Designing a minibinder against the spore protease YyaC

The target was the spore protease YyaC, or possibly one domain of it. Its site combined the partly helical, partly looped N-terminal stretch with the helix that follows and the C-terminal helix. The binder was an 89-residue helical miniprotein.

Target sequence: MNIGSFRLPFFEKETQNVMHQDLEASEIISNFLLTHIPIKTNIPLILVCIGTDRSTGDALGPLVGTKLEQIDIQNLQVFGTLDEPVHALNLEEKIQNIQKEYPTAFIIAVDACLGKSQNIGSITTGKGPSKPGAAMNKKLPAVGDLHIHGIVNLNGFMEFFVLQNTRLSLVMKMADVIAKSIKETDQKLSALKKANHL

Starting binder: GEEEKKQLLKIRILIAYIMFRDLARNYKREAKEEGLSPEKIKEDMEELIKRHIKRFRKALKKRGLELSPKDLKDVKKELRKIFKDVMAQ

Backbone model:
């Protein structure tokens, strides 16, 4: 083993990108989230999973949300599932309702993206909002204090049709990694709160 | 105030411990595949701790925080414990 090339985690990077097949992908994502989430009592943590099952490429968010419903998440509240999606037609209303009920909420947005060929299958995590709906005629609000983007297909012309031709197996594998990272974040938050008597 | 800074530093130290445990698990997986000697593993542990602390201190500085010499000694001791616990699992 060449210890000089061994990967170490970064504290407080602005963004990161990792292939979903990377054995460390969920840990890299969860550590990014852990270092950026405000650790205070009374700050609600909310995950907004954006998309619909109208196309395989746009199903990433709802798949993540649906997978998280099947497990016991204690430190984050999750919005956006296959059965109750957060999508272009209700996004503005859903975000307004969240902000009204949780005015101090820290929001993490999950969304599918298109990108360069070499980045297909990668998951980007970063500071700042997700800006959904590039392929839509309607301008949509930016969502989140952090974003998780899955790059599901090639960026370019006719994005709606590209999303329809996106491989479901890829989207499912990426959703598994993102859901696992959220579960790991939840576990790390519980351990942190217990150790700090929060 | 000073109490708020002390509490924030404590939280950031705990996060660094959680992150180091993940790092140690990843090291164990790779080291097991290569059959490394106990002497090499000990050398690697000290290098990983040194590199982790360097990154951690850089991040603390951005938040206006720093480790006292006592804090630094305590953190190194805890990181060694974490690494050894992971390797023993």
């Amino acid at each position: 083993m060449n210890i000089g090339s061994f990967r170490l985690p970064f504290f407080e990077k602005e963004t990161q990108n990792v292939m979903h097949q990377d054995l460390e992908a969920s840990e890299i994502i969860s550590n990014f989230l852990l270092t950026h989430i405000p650790i205070k009592t009374n700050i609600p943590l909310i995950l907004v999973c954006i998309g619909t099952d109208r196309s395989t490429g746009d199903a990433l968010g709802p798949l993540v949300g649906t997978k998280l419903e099947q497990i016991d998440i204690q430190n984050l509240q999750v919005f956006g599932t296959l059965d109750e999606p957060v999508h272009a037609l209700n996004l503005e209303e859903k975000i307004q309702n969240i902000q009204k009920e949780y005015p101090t909420a820290f929001i993490i947005a999950v969304d599918a993206c298109l990108g360069k060929s070499q980045n297909i299958g990668s998951i980007t995590t970063g500071k700042g909002p997700s800006k959904p709906g590039a392929a839509m005629n309607k301008k949509l609000p930016a969502v989140g204090d952090l974003h998780i983007h899955g790059i599901v297909n090639l960026n370019g012309f006719m994005e709606f049709f590209v999303l329809q031709n996106t491989r479901l197996s890829l989207v499912m594998k990426m959703a598994d990694v993102i859901a696992k990272s959220i579960k790991e974040t939840d576990q790390k938050l519980s351990a942190l709160k217990k150790a700090n008597h929060l | 105030g000073e109490e708020e800074k002390k509490q924030l530093l404590k939280i950031r130290i705990l996060i660094a411990y959680i992150m180091f445990r993940d790092l140690a698990r990843n090291y164990k997986r790779e080291a097991k595949e290569e059959g490394l000697s106990p002497e090499k593993i000990k050398e690697d542990m000290e290098e990983l701790i040194k590199r982790h602390i360097k990154r951690f201190r850089k991040a603390l500085k951005k938040r206006g925080l720093e480790l006292s010499p006592k804090d630094l000694k305590d953190v190194k001791k805890e990181l060694r414990k974490i690494f050894k616990d992971v390797m023993a699992q």

Every structure and binding effect described here is a computational prediction, not a measurement. Each round was built on the parent, meaning the best design up to then, and compared with it.

Round 1 examined K10F and R51I. Predicted binding was greatly diminished, and the variant could not be placed reliably on the target. Binder Lys10 had only grazed target Ala195 and Asn196, but Arg51, on helix 2, had hydrogen-bonded to the backbone of target Ile3 and Phe6. An isoleucine side chain cannot make those bonds, which may explain the loss.

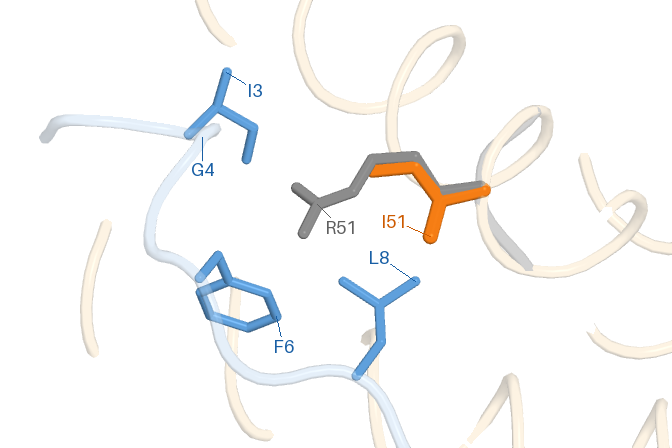
R51I overlaid on the earlier design's pose near target Ile3, Gly4, Phe6 and Leu8, with the old side chain gray, the new one orange and target residues blue. Throughout, dashed lines are the polar contacts of just the one model drawn; the text follows the consensus of the predictions, so the two can differ.

In round 2, the binder with L14I, I15L and I18V was predicted to underperform the parent by a wide margin. On helix 1, positions 14 and 15 kept their partners, and Leu15 added target Thr35. The shorter Val18 lost target Leu34, however, and binder Glu47 lost target Ile3. Side-chain shape probably mattered here as well as hydrophobicity.

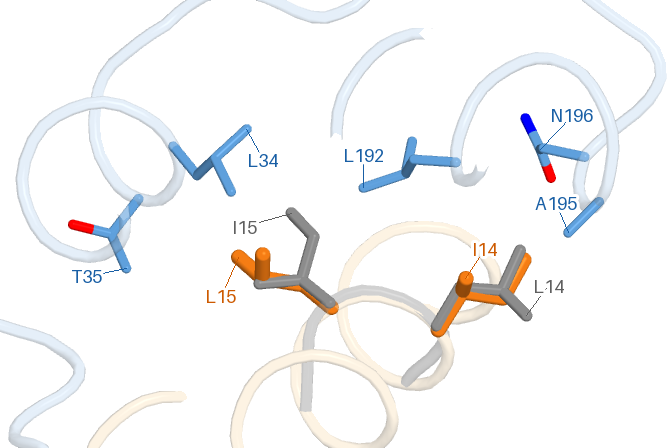
L14I and I15L beside target Leu34, Thr35, Leu192, Ala195 and Asn196.

Round 3 made E30I and D44L, giving a likely much looser binder with no dependable bound model. Binder Glu30 had rested against target Met1 and Phe6, near Glu24, and binder Asp44 against target Ile3. Hydrophobic replacements look sensible beside such greasy residues, so the old contacts do not explain the result.

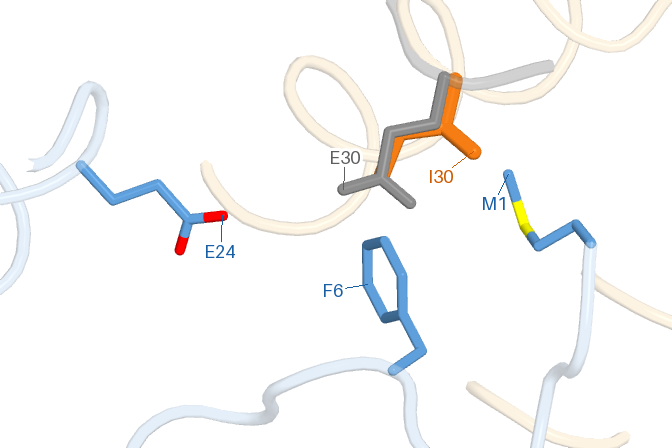
E30I overlaid on the earlier design's pose near target Met1, Phe6 and Glu24.

Round 4 examined L14Q and R63K, which left predicted binding about the same. The polar Gln14 only brushed target Leu192, Ala195 and Asn196, where leucine had sat snugly, and binder Gln7 lost its hydrogen bond to that asparagine. Binder Lys63 preserved the salt bridge to target Glu12. Close packing at position 14 seemed dispensable in this pairing.

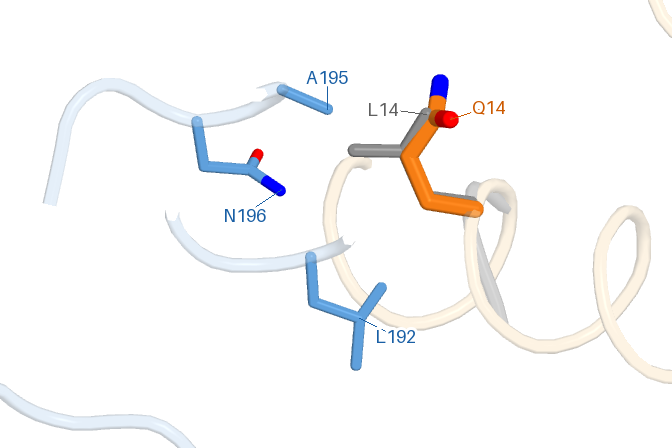
L14Q beside target Leu192, Ala195 and Asn196.

In round 5, the binder with N26K and E34Y fell short of the parent in predicted binding. Binder Asn26 had hydrogen-bonded to target Glu24 and Glu27. Lysine formed a salt bridge with the former but lost the latter and approached the like charge of target Arg7. Binder Tyr34 still touched target Met1, without glutamate's backbone hydrogen bond. The lost bonds may have outweighed the new bridge.

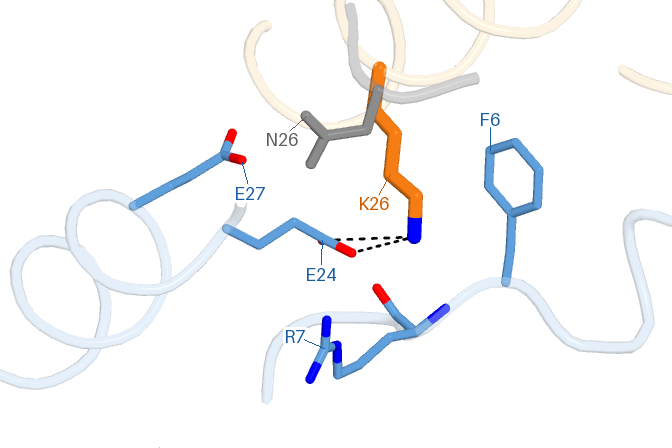
N26K beside target Phe6, Arg7, Glu24 and Glu27.

Round 6 made M19R and D44F. The variant was likely far looser than the parent, and its position on the target was uncertain. Binder Met19 had nestled among target Pro9, Phe11, Asn31 and Thr35, where a charge would plausibly be costly to bury. Replacing binder Asp44, beside target Ile3, with a bulky ring could also have contributed.

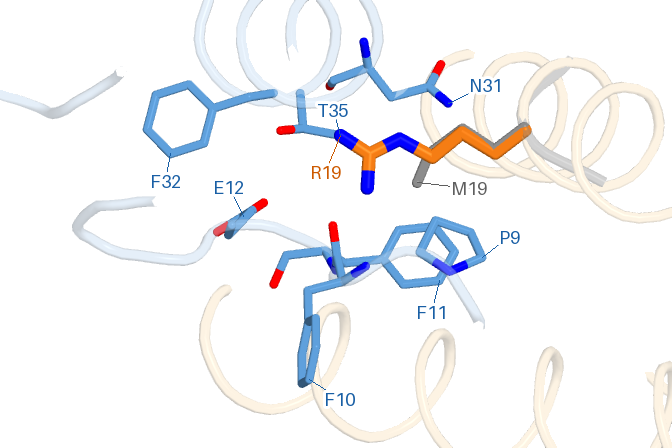
M19R overlaid on the earlier design's pose near target Pro9, Phe11, Asn31 and Thr35.

Round 7 examined E30K, R55N and A59G. Predicted binding was enhanced, and this variant became the parent. Binder Lys30 stayed against target Met1 and Phe6 while turning a likely repulsion from target Glu24 into a salt bridge. On helix 2, Asn55 gave up target Leu8 but held the Pro9 backbone and the Phe10 and Phe11 contacts, while Gly59 only skimmed the loop. Binder Lys62 and Arg63 gained contacts with target Glu12 and Thr35, respectively. The charge reversal is an appealing explanation, but it was not tested alone.

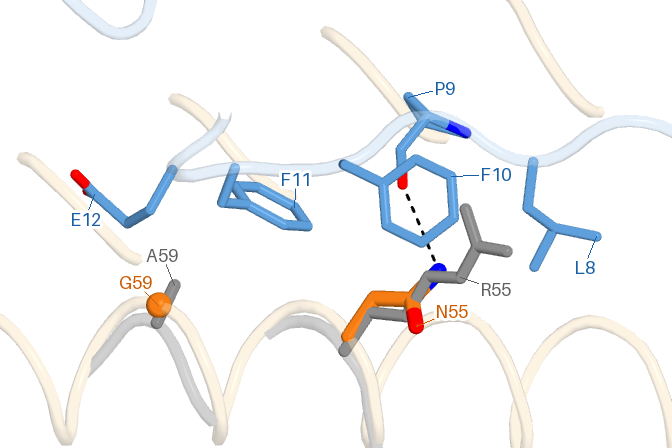
R55N and A59G beside target Leu8, Pro9, Phe10, Phe11 and Glu12.

In round 8, the binder with I15K, L23V and D85E was predicted to outbind the parent, and all three substitutions were carried forward. Binder Lys15 kept isoleucine's contacts with target Leu34 and Leu192 and added hydrogen bonds to the backbone of target Leu34, Thr35 and Ile37. Lysine suits such a helix end because its hydrocarbon stem can pack while its amine reaches exposed carbonyls. Binder Val23 touched target Phe6, Leu8 and Pro9, and Glu85, on helix 3, had no lasting target contact.

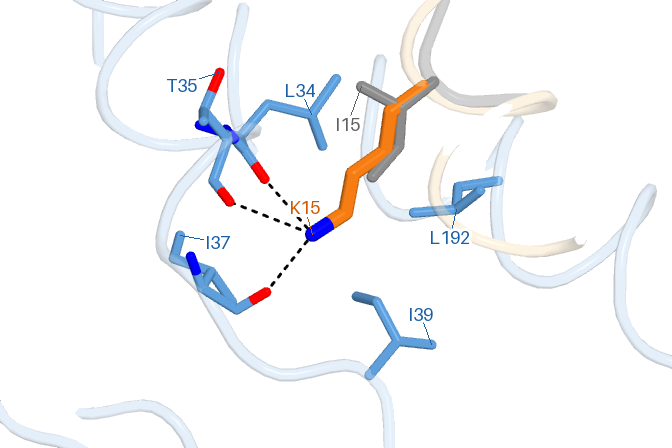
I15K beside target Leu34, Thr35, Ile37, Ile39 and Leu192.

Round 9 made R51D, H52W and F56I, and the result was likely looser than the parent. Binder Asp51 lost arginine's backbone hydrogen bonds and scarcely reached target Leu8. Binder Trp52 retained target Pro9, but neither it nor Ile56 kept contact with target Phe11. Together they appeared to loosen the grip of helix 2 on the N-terminal stretch.

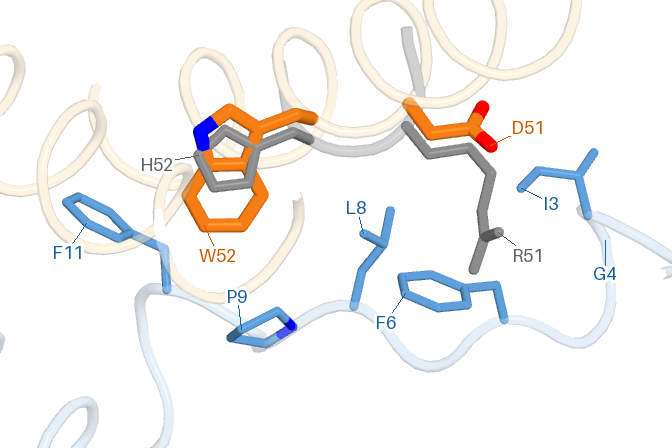
H52W and R51D beside target Ile3, Phe6, Leu8, Pro9 and Phe11.

Round 10 examined L14V, I18S and D22E. Predicted binding dropped sharply, leaving no trustworthy model of the complex. Binder Leu14 and Ile18 had covered the target's C-terminal helix around Leu192, with Ile18 also reaching Leu34, and smaller side chains probably left gaps. Binder Asp22 had sat between an attractive target Lys188 and a repulsive Glu27, a balance that glutamate might have upset.

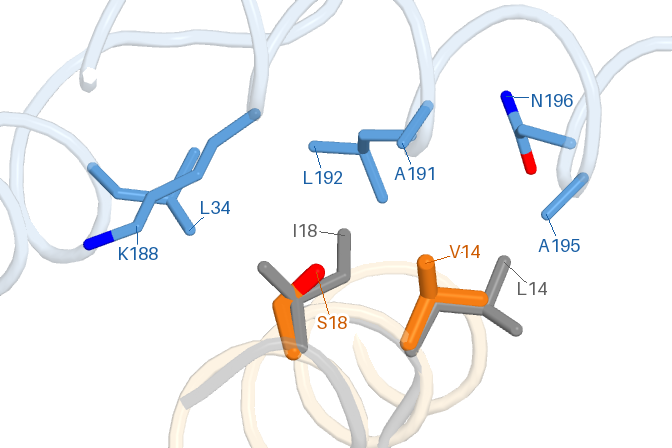
I18S and L14V overlaid on the earlier design's pose near target Leu34, Lys188, Ala191, Leu192 and Ala195.

In round 11, the binder with Q7S, K15R and R51A was predicted to trail the parent badly and could not be positioned with any certainty. Binder Gln7 had hydrogen-bonded to target Asn196, while Lys15 and Arg51 had each held target backbone. Alanine cannot replace those bonds, and arginine's broad tip may not have fitted where lysine's did.

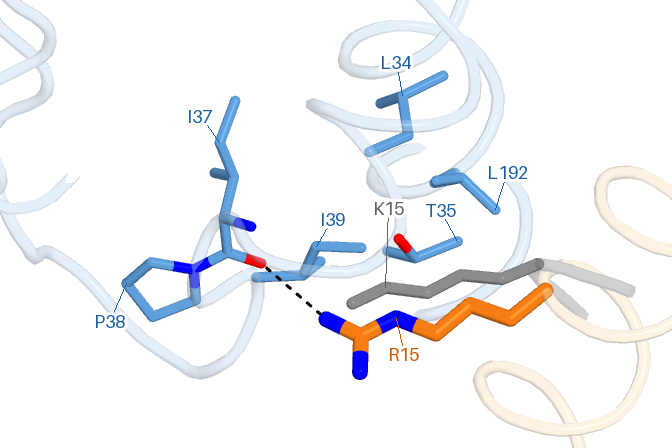
K15R beside target Leu34, Thr35, Ile37, Ile39 and Leu192.

Round 12 made I18L and Y27L, yielding a likely much weaker binder. Binder Leu18 kept target Leu34 and Leu192 but lost Lys188 and Ala191. Binder Tyr27 had spanned target Met1, Ile3 and Phe6, whereas leucine reached only Met1. Hydrogen bonds from binder Gln7, Arg12 and Asn26 also disappeared, suggesting that the poorer fit spread along helix 1.

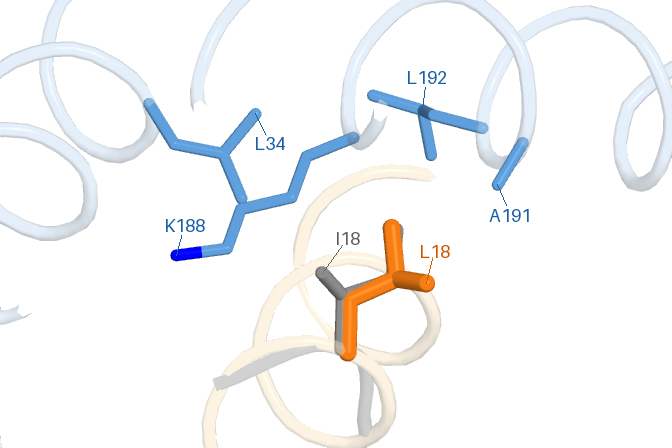
I18L beside target Leu34, Lys188, Ala191 and Leu192.

Round 13 examined L48R, R51L and H52F, which diminished predicted binding. Binder Arg48 kept target Phe6 but lost Ile3, and binder Leu51 touched target Leu8 without any backbone hydrogen bonds. Binder Phe52 added target Leu8 to histidine's Pro9 and Phe11 contacts, apparently too little to compensate.

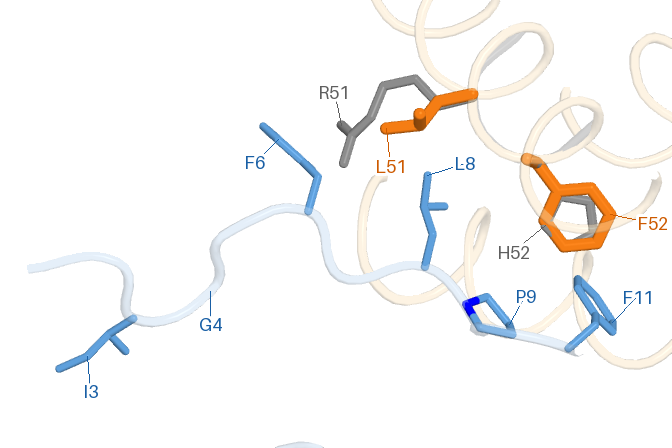
H52F and R51L beside target Ile3, Phe6, Leu8, Pro9 and Phe11.

In round 14, the binder with R21P and H52Y surpassed the parent in predicted binding and replaced it. Binder Tyr52 lay against target Pro9 and Phe11, as histidine had, and its larger ring may have fitted them better. Position 21 had no stable target contact before or after, though a proline could have bent helix 1. Binder Asn26 and Arg29 gained polar contacts with target Glu24, and Arg51 gained a hydrogen bond to the target Gly4 backbone. Either substitution could have been responsible.

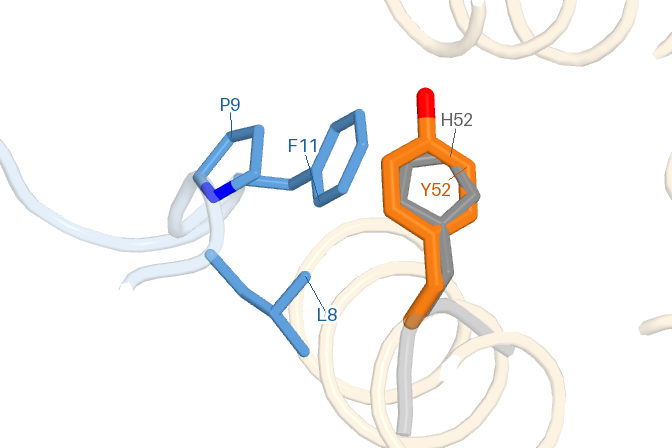
H52Y beside target Leu8, Pro9 and Phe11.

Round 15 made K15I and R51K, and the variant was likely looser than the parent. Binder Ile15 still touched target Leu34 and Leu192 but could not hydrogen-bond to the backbone. Binder Lys51 lay against target Ile3 and Leu8 without arginine's bonds to Ile3, Gly4 and Phe6. Hydrophobic contact and positive charge were apparently not enough without those bonds.

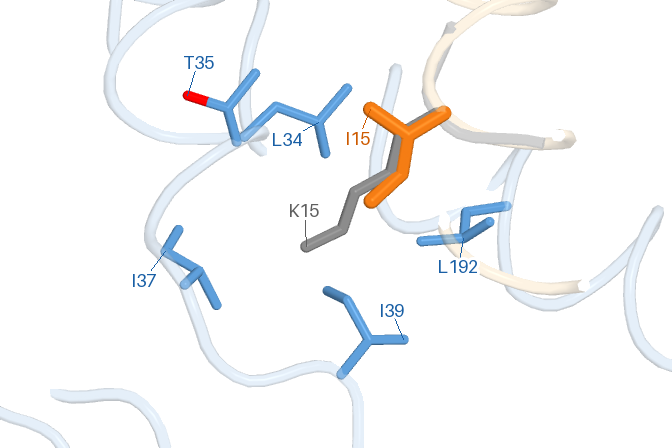
K15I beside target Leu34, Thr35, Ile37, Ile39 and Leu192.

The best design overall came from round 14 and carried I15K, R21P, L23V, E30K, H52Y, R55N, A59G and D85E. It was predicted to bind far better than the starting design, with a confidently modelled interface.

Final binder: GEEEKKQLLKIRILKAYIMFPDVARNYKRKAKEEGLSPEKIKEDMEELIKRYIKNFRKGLKKRGLELSPKDLKDVKKELRKIFKEVMAQ

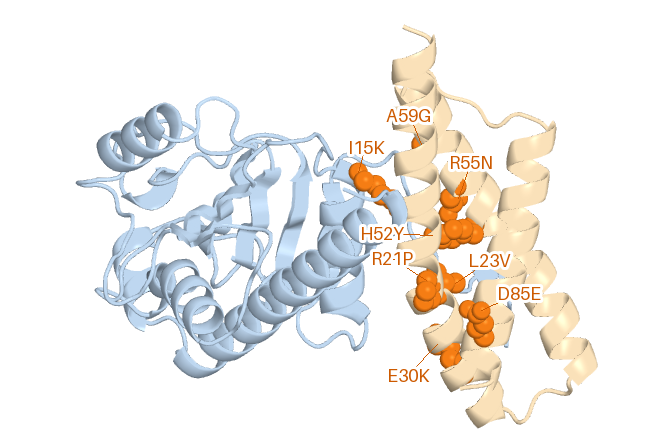
The whole final complex, with the target pale blue, the binder pale orange and side chains that differ from the start as orange spheres.

The predictions favored a binder that combined well-fitted hydrophobic side chains with hydrogen bonds to exposed target backbone. Binder Arg51 held the target's N-terminal backbone, and every variant replacing it did worse, even with lysine. Binder Lys15 played a similar part at target Leu34 and Ile37. Substitutions always came in groups, so these preferences for single positions remain inferences.

For packing, the models favored binder Ile18 between target Leu34 and the C-terminal helix, Met19 against target Pro9 and Phe11, and Tyr27 and Leu48 over target Ile3 and Phe6. Binder Tyr52 and Phe56 supplied aromatic rings beside target Phe11. Near target Glu24 and Glu27, the favored set was binder Asn26, Arg29 and Lys30, although the Lys30 salt bridge was absent from the final model.

The predictions argued against reshaping binder position 18, even to leucine or valine, shrinking the ring at 27, putting charge at 19 or 48, and making position 44 hydrophobic. Above all, they disfavored giving up backbone hydrogen bonds for hydrophobic contact alone.